Q: The target is the S1 RNA-binding domain-containing protein from Kordia.

Target sequence: MIRNINSWNTLKKELHIGEIISGKVFKIEPHGIYIDINKKFYGIVLAPYISKNRITVENYPKIGEIVTGLIIHFSEEIDQKNIEFNYVVVSMKDYISKSESSI

Starting minibinder: MDIFEIIVELLASSPDLQGLQKAYVLFFRNYDKISKEEIKEIIEKVENYKSRVEKIIKKDGKISEEQIDELDIIEFLLEELYNYL

All structures and binding outcomes here are computed predictions, not measurements.

The first step changes binder Lys22 to Gln, Tyr24 to Phe and Val25 to Ile in helix 2, and Glu79 to Lys in helix 4. What happens?

A: Predicted binding is stronger, and this becomes the template, the design carried forward. Gln22 trades packing on target Ile78 for a hydrogen bond to Ser75. Phe24 loses a hydrogen bond to the target's His31 backbone but adds packing on Pro48, and Ile25 rests on target Leu46 instead of Tyr87. Lys79 turns a salt bridge with target Arg54 into a like-charge pairing. No substitution can be credited individually.

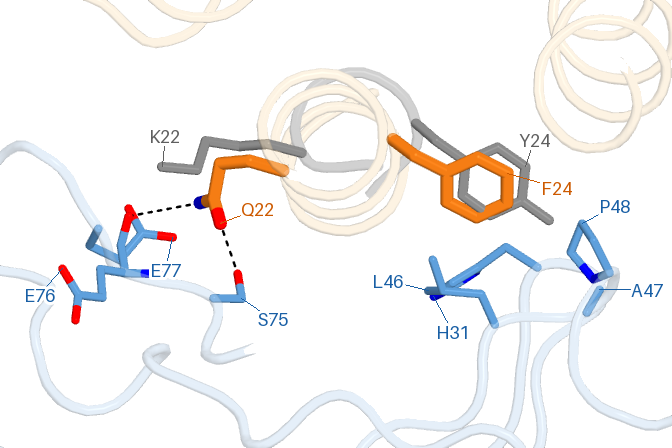
Tyr24 to Phe and Lys22 to Gln near target His31, Leu46 and Ser75, with old side chains gray, new ones orange and target residues blue. The close-ups each come from a single predicted structure, whose polar contacts are dashed; the text follows the consensus of the predictions, so the two can differ.

Q: What about Gln18 to Glu, Gln22 to Thr, Phe76 to Tyr and Lys79 to Glu?

A: The set is computed to be highly unfavorable, with no reliable bound structure. In the template, Gln18 lies against target His73, and Phe76 against His31, Ala47, Pro48 and Arg54. Added polarity may suit these sites poorly, but the effects are entangled.

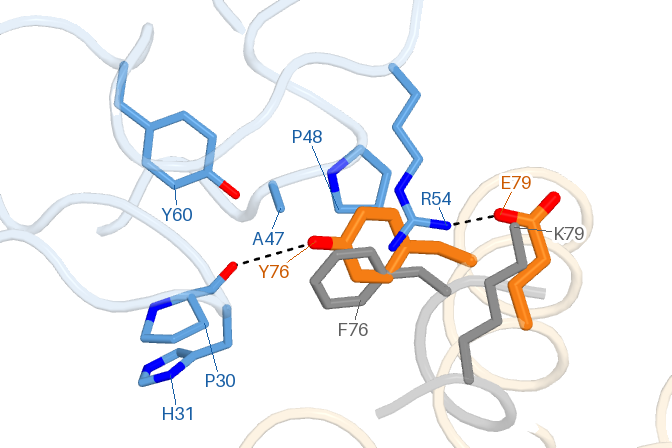
Phe76 to Tyr and Lys79 to Glu near target His31, Pro48 and Arg54.

Q: And Gln22 to Thr alone?

A: Predicted binding strengthens, making this the template. Gln22 hydrogen-bonded to target Ser75 and the Glu76 backbone, whereas Thr22 bonds to His73 and Ser75. A short hydroxyl side chain seems well matched to this polar strand.

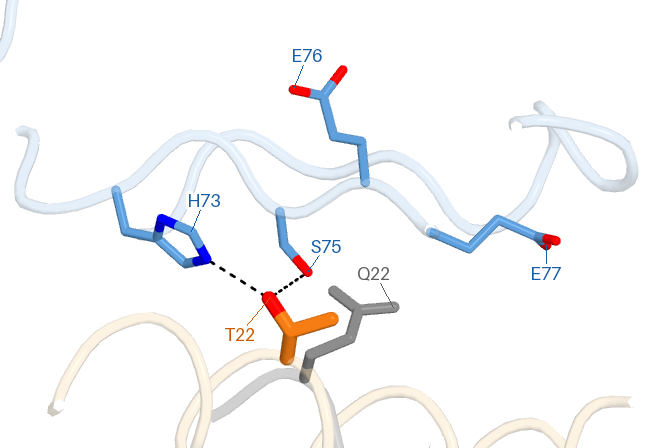
Gln22 to Thr beside target His73, Ser75 and Glu76.

Q: How does Arg29 to Glu, in helix 2, fare?

A: Predicted binding is far weaker, and no dependable pose emerges. Arg29 packs on target Tyr34, Phe85 and Tyr87 and hydrogen-bonds to Tyr87. Arginine suits aromatic surfaces, which probably matters more than its repulsion from target Lys27.

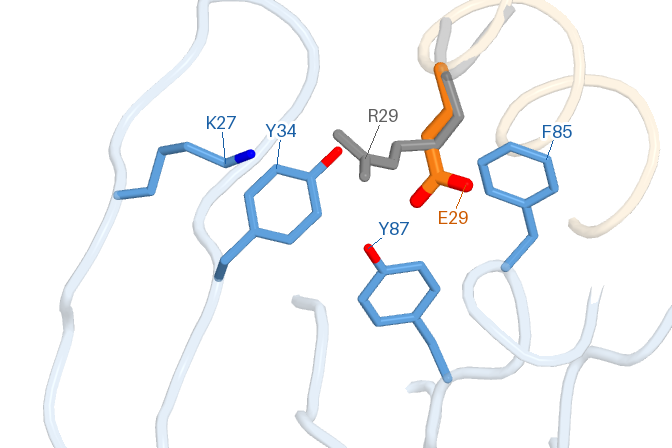
Arg29 to Glu, overlaid on the template's pose, near target Lys27, Tyr34, Phe85 and Tyr87.

Q: What does Phe24 to Asp do?

A: It is computed to be strongly unfavorable, leaving the binder's placement uncertain. Phe24 covers target His31 and Leu46, and a small, charged aspartate is unlikely to replace that ring's packing.

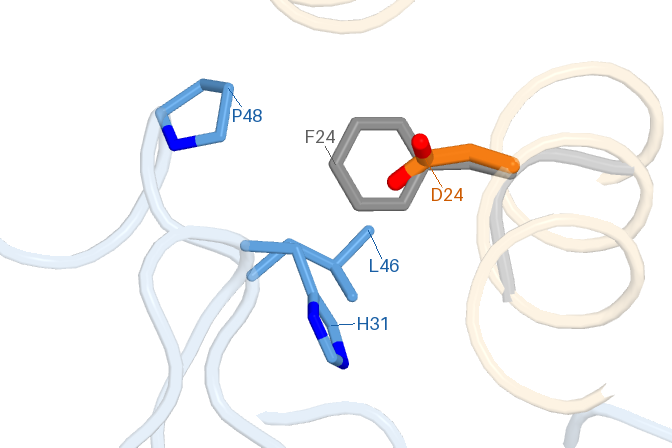
Phe24 to Asp, overlaid on the template's pose, near target His31 and Leu46.

Q: Suppose helix 2 takes Gln18 to Asn, Phe24 to Arg, Ile25 to Val and Phe28 to Met?

A: Predicted binding becomes much weaker, without a credible complex. Both rings contacting target His31 go, and the side chain against Ile44, Leu46 and Tyr87 shrinks. Lost packing is a plausible cause, though no single substitution can be blamed.

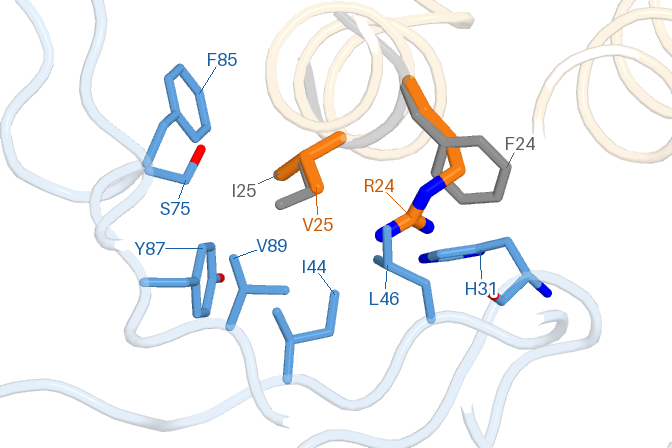
Ile25 to Val and Phe24 to Arg, overlaid on the template's pose, near target His31, Ile44, Leu46 and Tyr87.

Q: And Asp69 to Ile, in helix 4?

A: This is computed to be very unfavorable. Asp69 hydrogen-bonds to target Tyr49 and forms a salt bridge with Lys93, despite nearby Asp94. Ile69 packs on target Tyr49, Ile72 and His73 as the binder shifts, suggesting that the polar contacts help set its position.

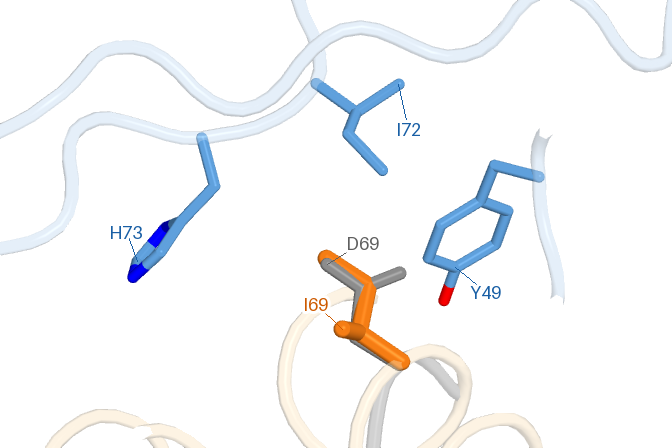
Asp69 to Ile near target Tyr49, Ile72 and His73, with the old binder overlaid on the new pose.

Q: What about Gln18 to Glu by itself?

A: Predicted binding is weaker. Glu18 keeps the packing and backbone hydrogen bond with target His73, so local contacts do not explain the result. Farther away, helix 1 exchanges contacts with target Glu77 and Phe85 for one with Ile78.

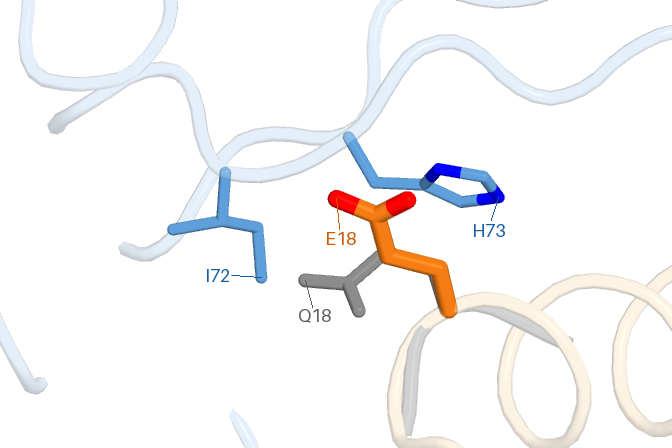
Gln18 to Glu beside target Ile72 and His73.

Q: What follows from Thr22 to Val?

A: Much weaker binding is predicted, with no trustworthy pose. Valine has nearly threonine's shape but cannot make its hydrogen bonds to target His73 and Ser75, which points to the hydroxyl as the useful feature.

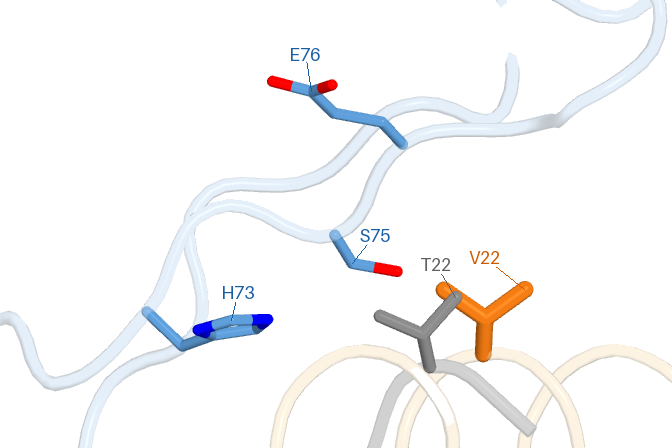
Thr22 to Val near target His73 and Ser75.

Q: How about Met1 to Arg, Phe24 to Leu, Asp72 to Glu and Phe76 to Pro?

A: Together they are computed to be highly unfavorable, and the bound arrangement is unresolved. In the template, Met1's backbone bonds to target Asp79, while Asp72 only grazes the target. Removing both rings from target His31 may be costly, and proline could distort helix 4, but these causes cannot be separated.

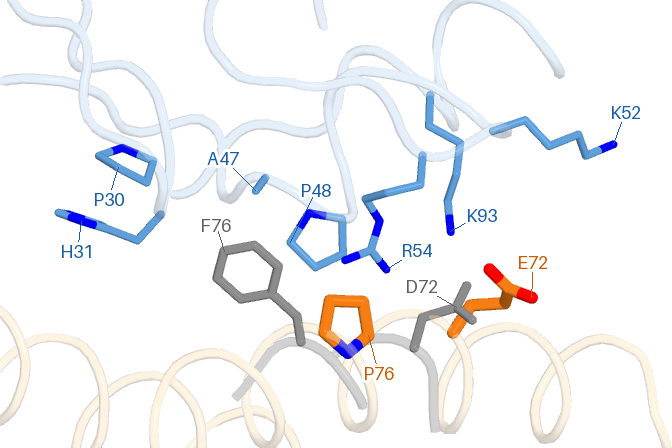
Phe76 to Pro and Asp72 to Glu, overlaid on the template's pose, near target His31, Ala47 and Arg54.

Q: And Ile25 to Val alone?

A: Predicted binding is far weaker, with no convincing placement. Isoleucine's extra carbon may fill the hydrophobic patch of target Ile44, Leu46 and Tyr87. The starting design does dock with valine here, so the need probably depends on neighboring residues.

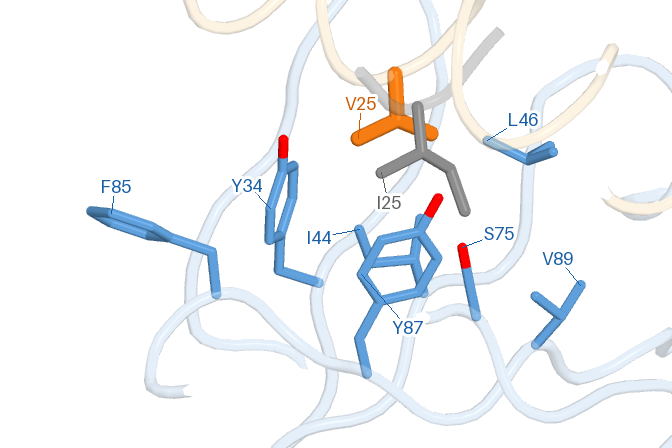
Ile25 to Val near target Ile44, Leu46 and Tyr87.

Q: What happens with Phe28 to Tyr, in helix 2?

A: The substitution is computed to be strongly unfavorable. Either ring packs on target His31, although the binder's N-terminal region loses contacts with target Glu77, Asp79 and Phe85. The hydroxyl may be hard to accommodate, but the contacts do not show why.

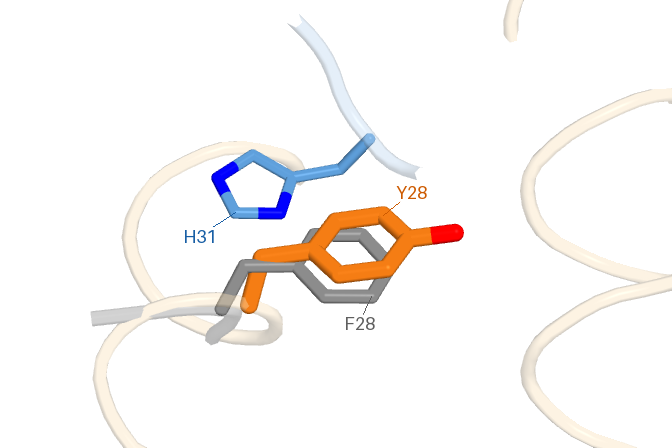
Phe28 to Tyr beside target His31.

Q: Consider Ile3 to His, Gln21 to Phe, Leu26 to Trp and Phe76 to Met.

A: Predicted binding weakens sharply, and no reliable complex forms. Ile3 and Leu26 normally touch target Phe85, while Gln21 packs on Leu46, Tyr49 and His73 and hydrogen-bonds to Tyr49. Crowding, that lost bond or removal of the Phe76 ring could each contribute.

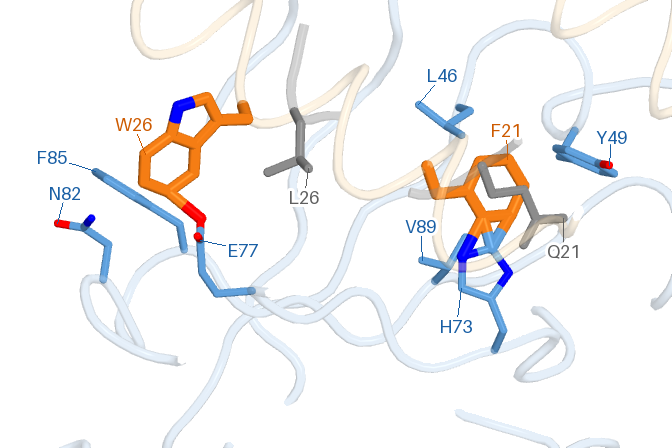
Gln21 to Phe and Leu26 to Trp near target Leu46, Tyr49, His73 and Phe85.

Q: What about Ile73 to Val, in helix 4?

A: It is computed to be favorable and becomes the template. Like isoleucine, valine packs on target Pro48 and Tyr49, while binder Met1 and Ile6 lose contacts with target Asp79 and Glu77. The smaller side chain may fit more easily, though the contacts leave the gain unexplained.

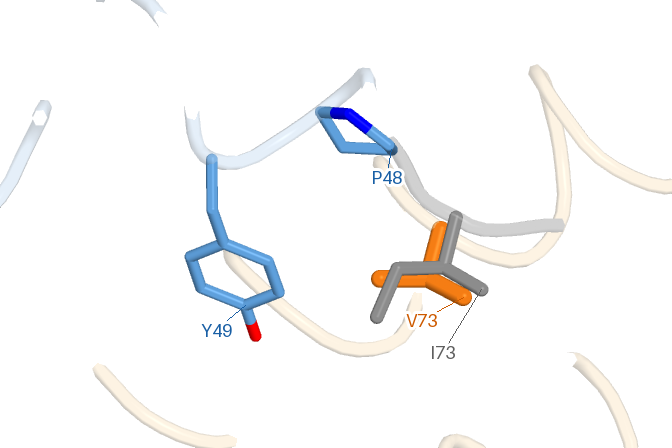
Ile73 to Val against target Pro48 and Tyr49.

Q: And Leu17 to Pro, in helix 2?

A: Much weaker binding is predicted. Leu17 only brushes target Tyr49, and Pro17 makes no lasting target contact. Binder Asp69 also loses its hydrogen bond to Tyr49, so proline may act indirectly by disturbing the helix.

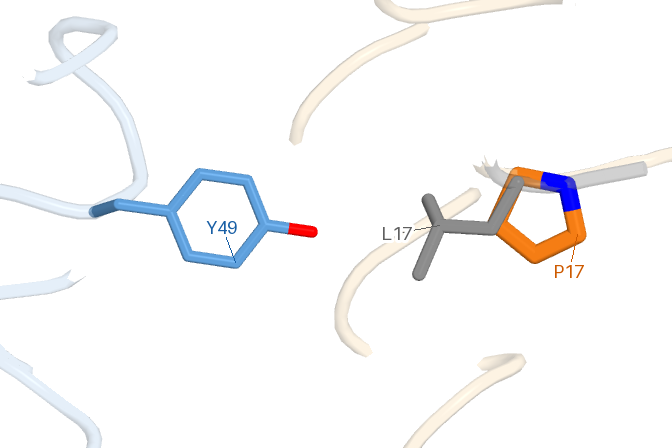
Leu17 to Pro near target Tyr49.

Q: What do Leu10 to Ala, Phe24 to Gly, Leu26 to Glu and Phe28 to Gly do?

A: The combination is computed to be very unfavorable, with no dependable pose. Leu10 scarcely reaches target Ile78, but the others pack on target His31, Leu46 or Phe85. Glycines remove that packing and may loosen helix 2, while glutamate suits Phe85 poorly; their individual effects remain unknown.

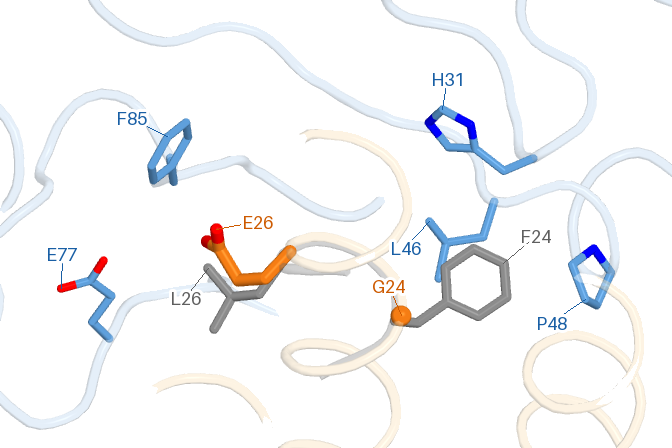
Phe24 to Gly and Leu26 to Glu, overlaid on the template's pose, near target His31, Leu46 and Phe85.

Q: Which design is best overall?

A: The template carrying Lys22 to Thr, Tyr24 to Phe, Val25 to Ile, Ile73 to Val and Glu79 to Lys. Its modelled interface is confident, and its predicted binding is far stronger than the starting design's.

Final sequence: MDIFEIIVELLASSPDLQGLQTAFILFFRNYDKISKEEIKEIIEKVENYKSRVEKIIKKDGKISEEQIDELDVIEFLLKELYNYL

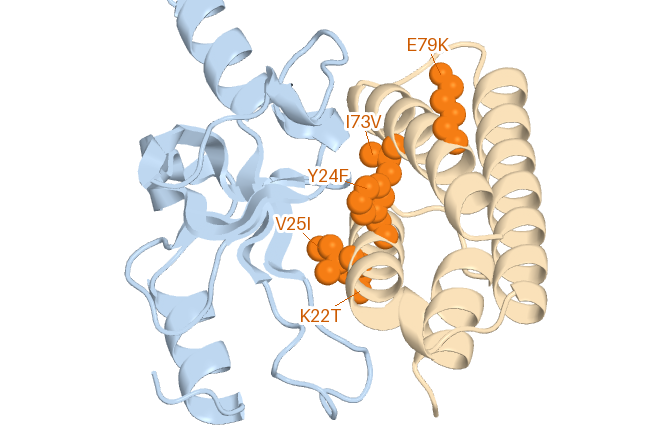
The final complex, with the target pale blue, the binder pale orange and side chains differing from the start as orange spheres.

Q: What does this target want from a binder?

A: The predictions favor hydrophobic packing from helices 2 and 4: Phe24 and Phe28 at target His31, Ile25 on Ile44, Leu46 and Tyr87, and compact Val73 on Pro48 and Tyr49. Around these, they favor neutral Gln18 and hydroxyl-bearing Thr22 at target His73, Arg29 on the aromatic patch around Tyr87, and Asp69 at Tyr49 and Lys93. Binder Gln21 and Phe76 also carry the interface, but neither is varied alone.

They disfavor acidic residues at binder positions 18, 24 and 29, nonpolar replacements at 22 and 69, a smaller side chain at 25, tyrosine at 28 and proline at 17.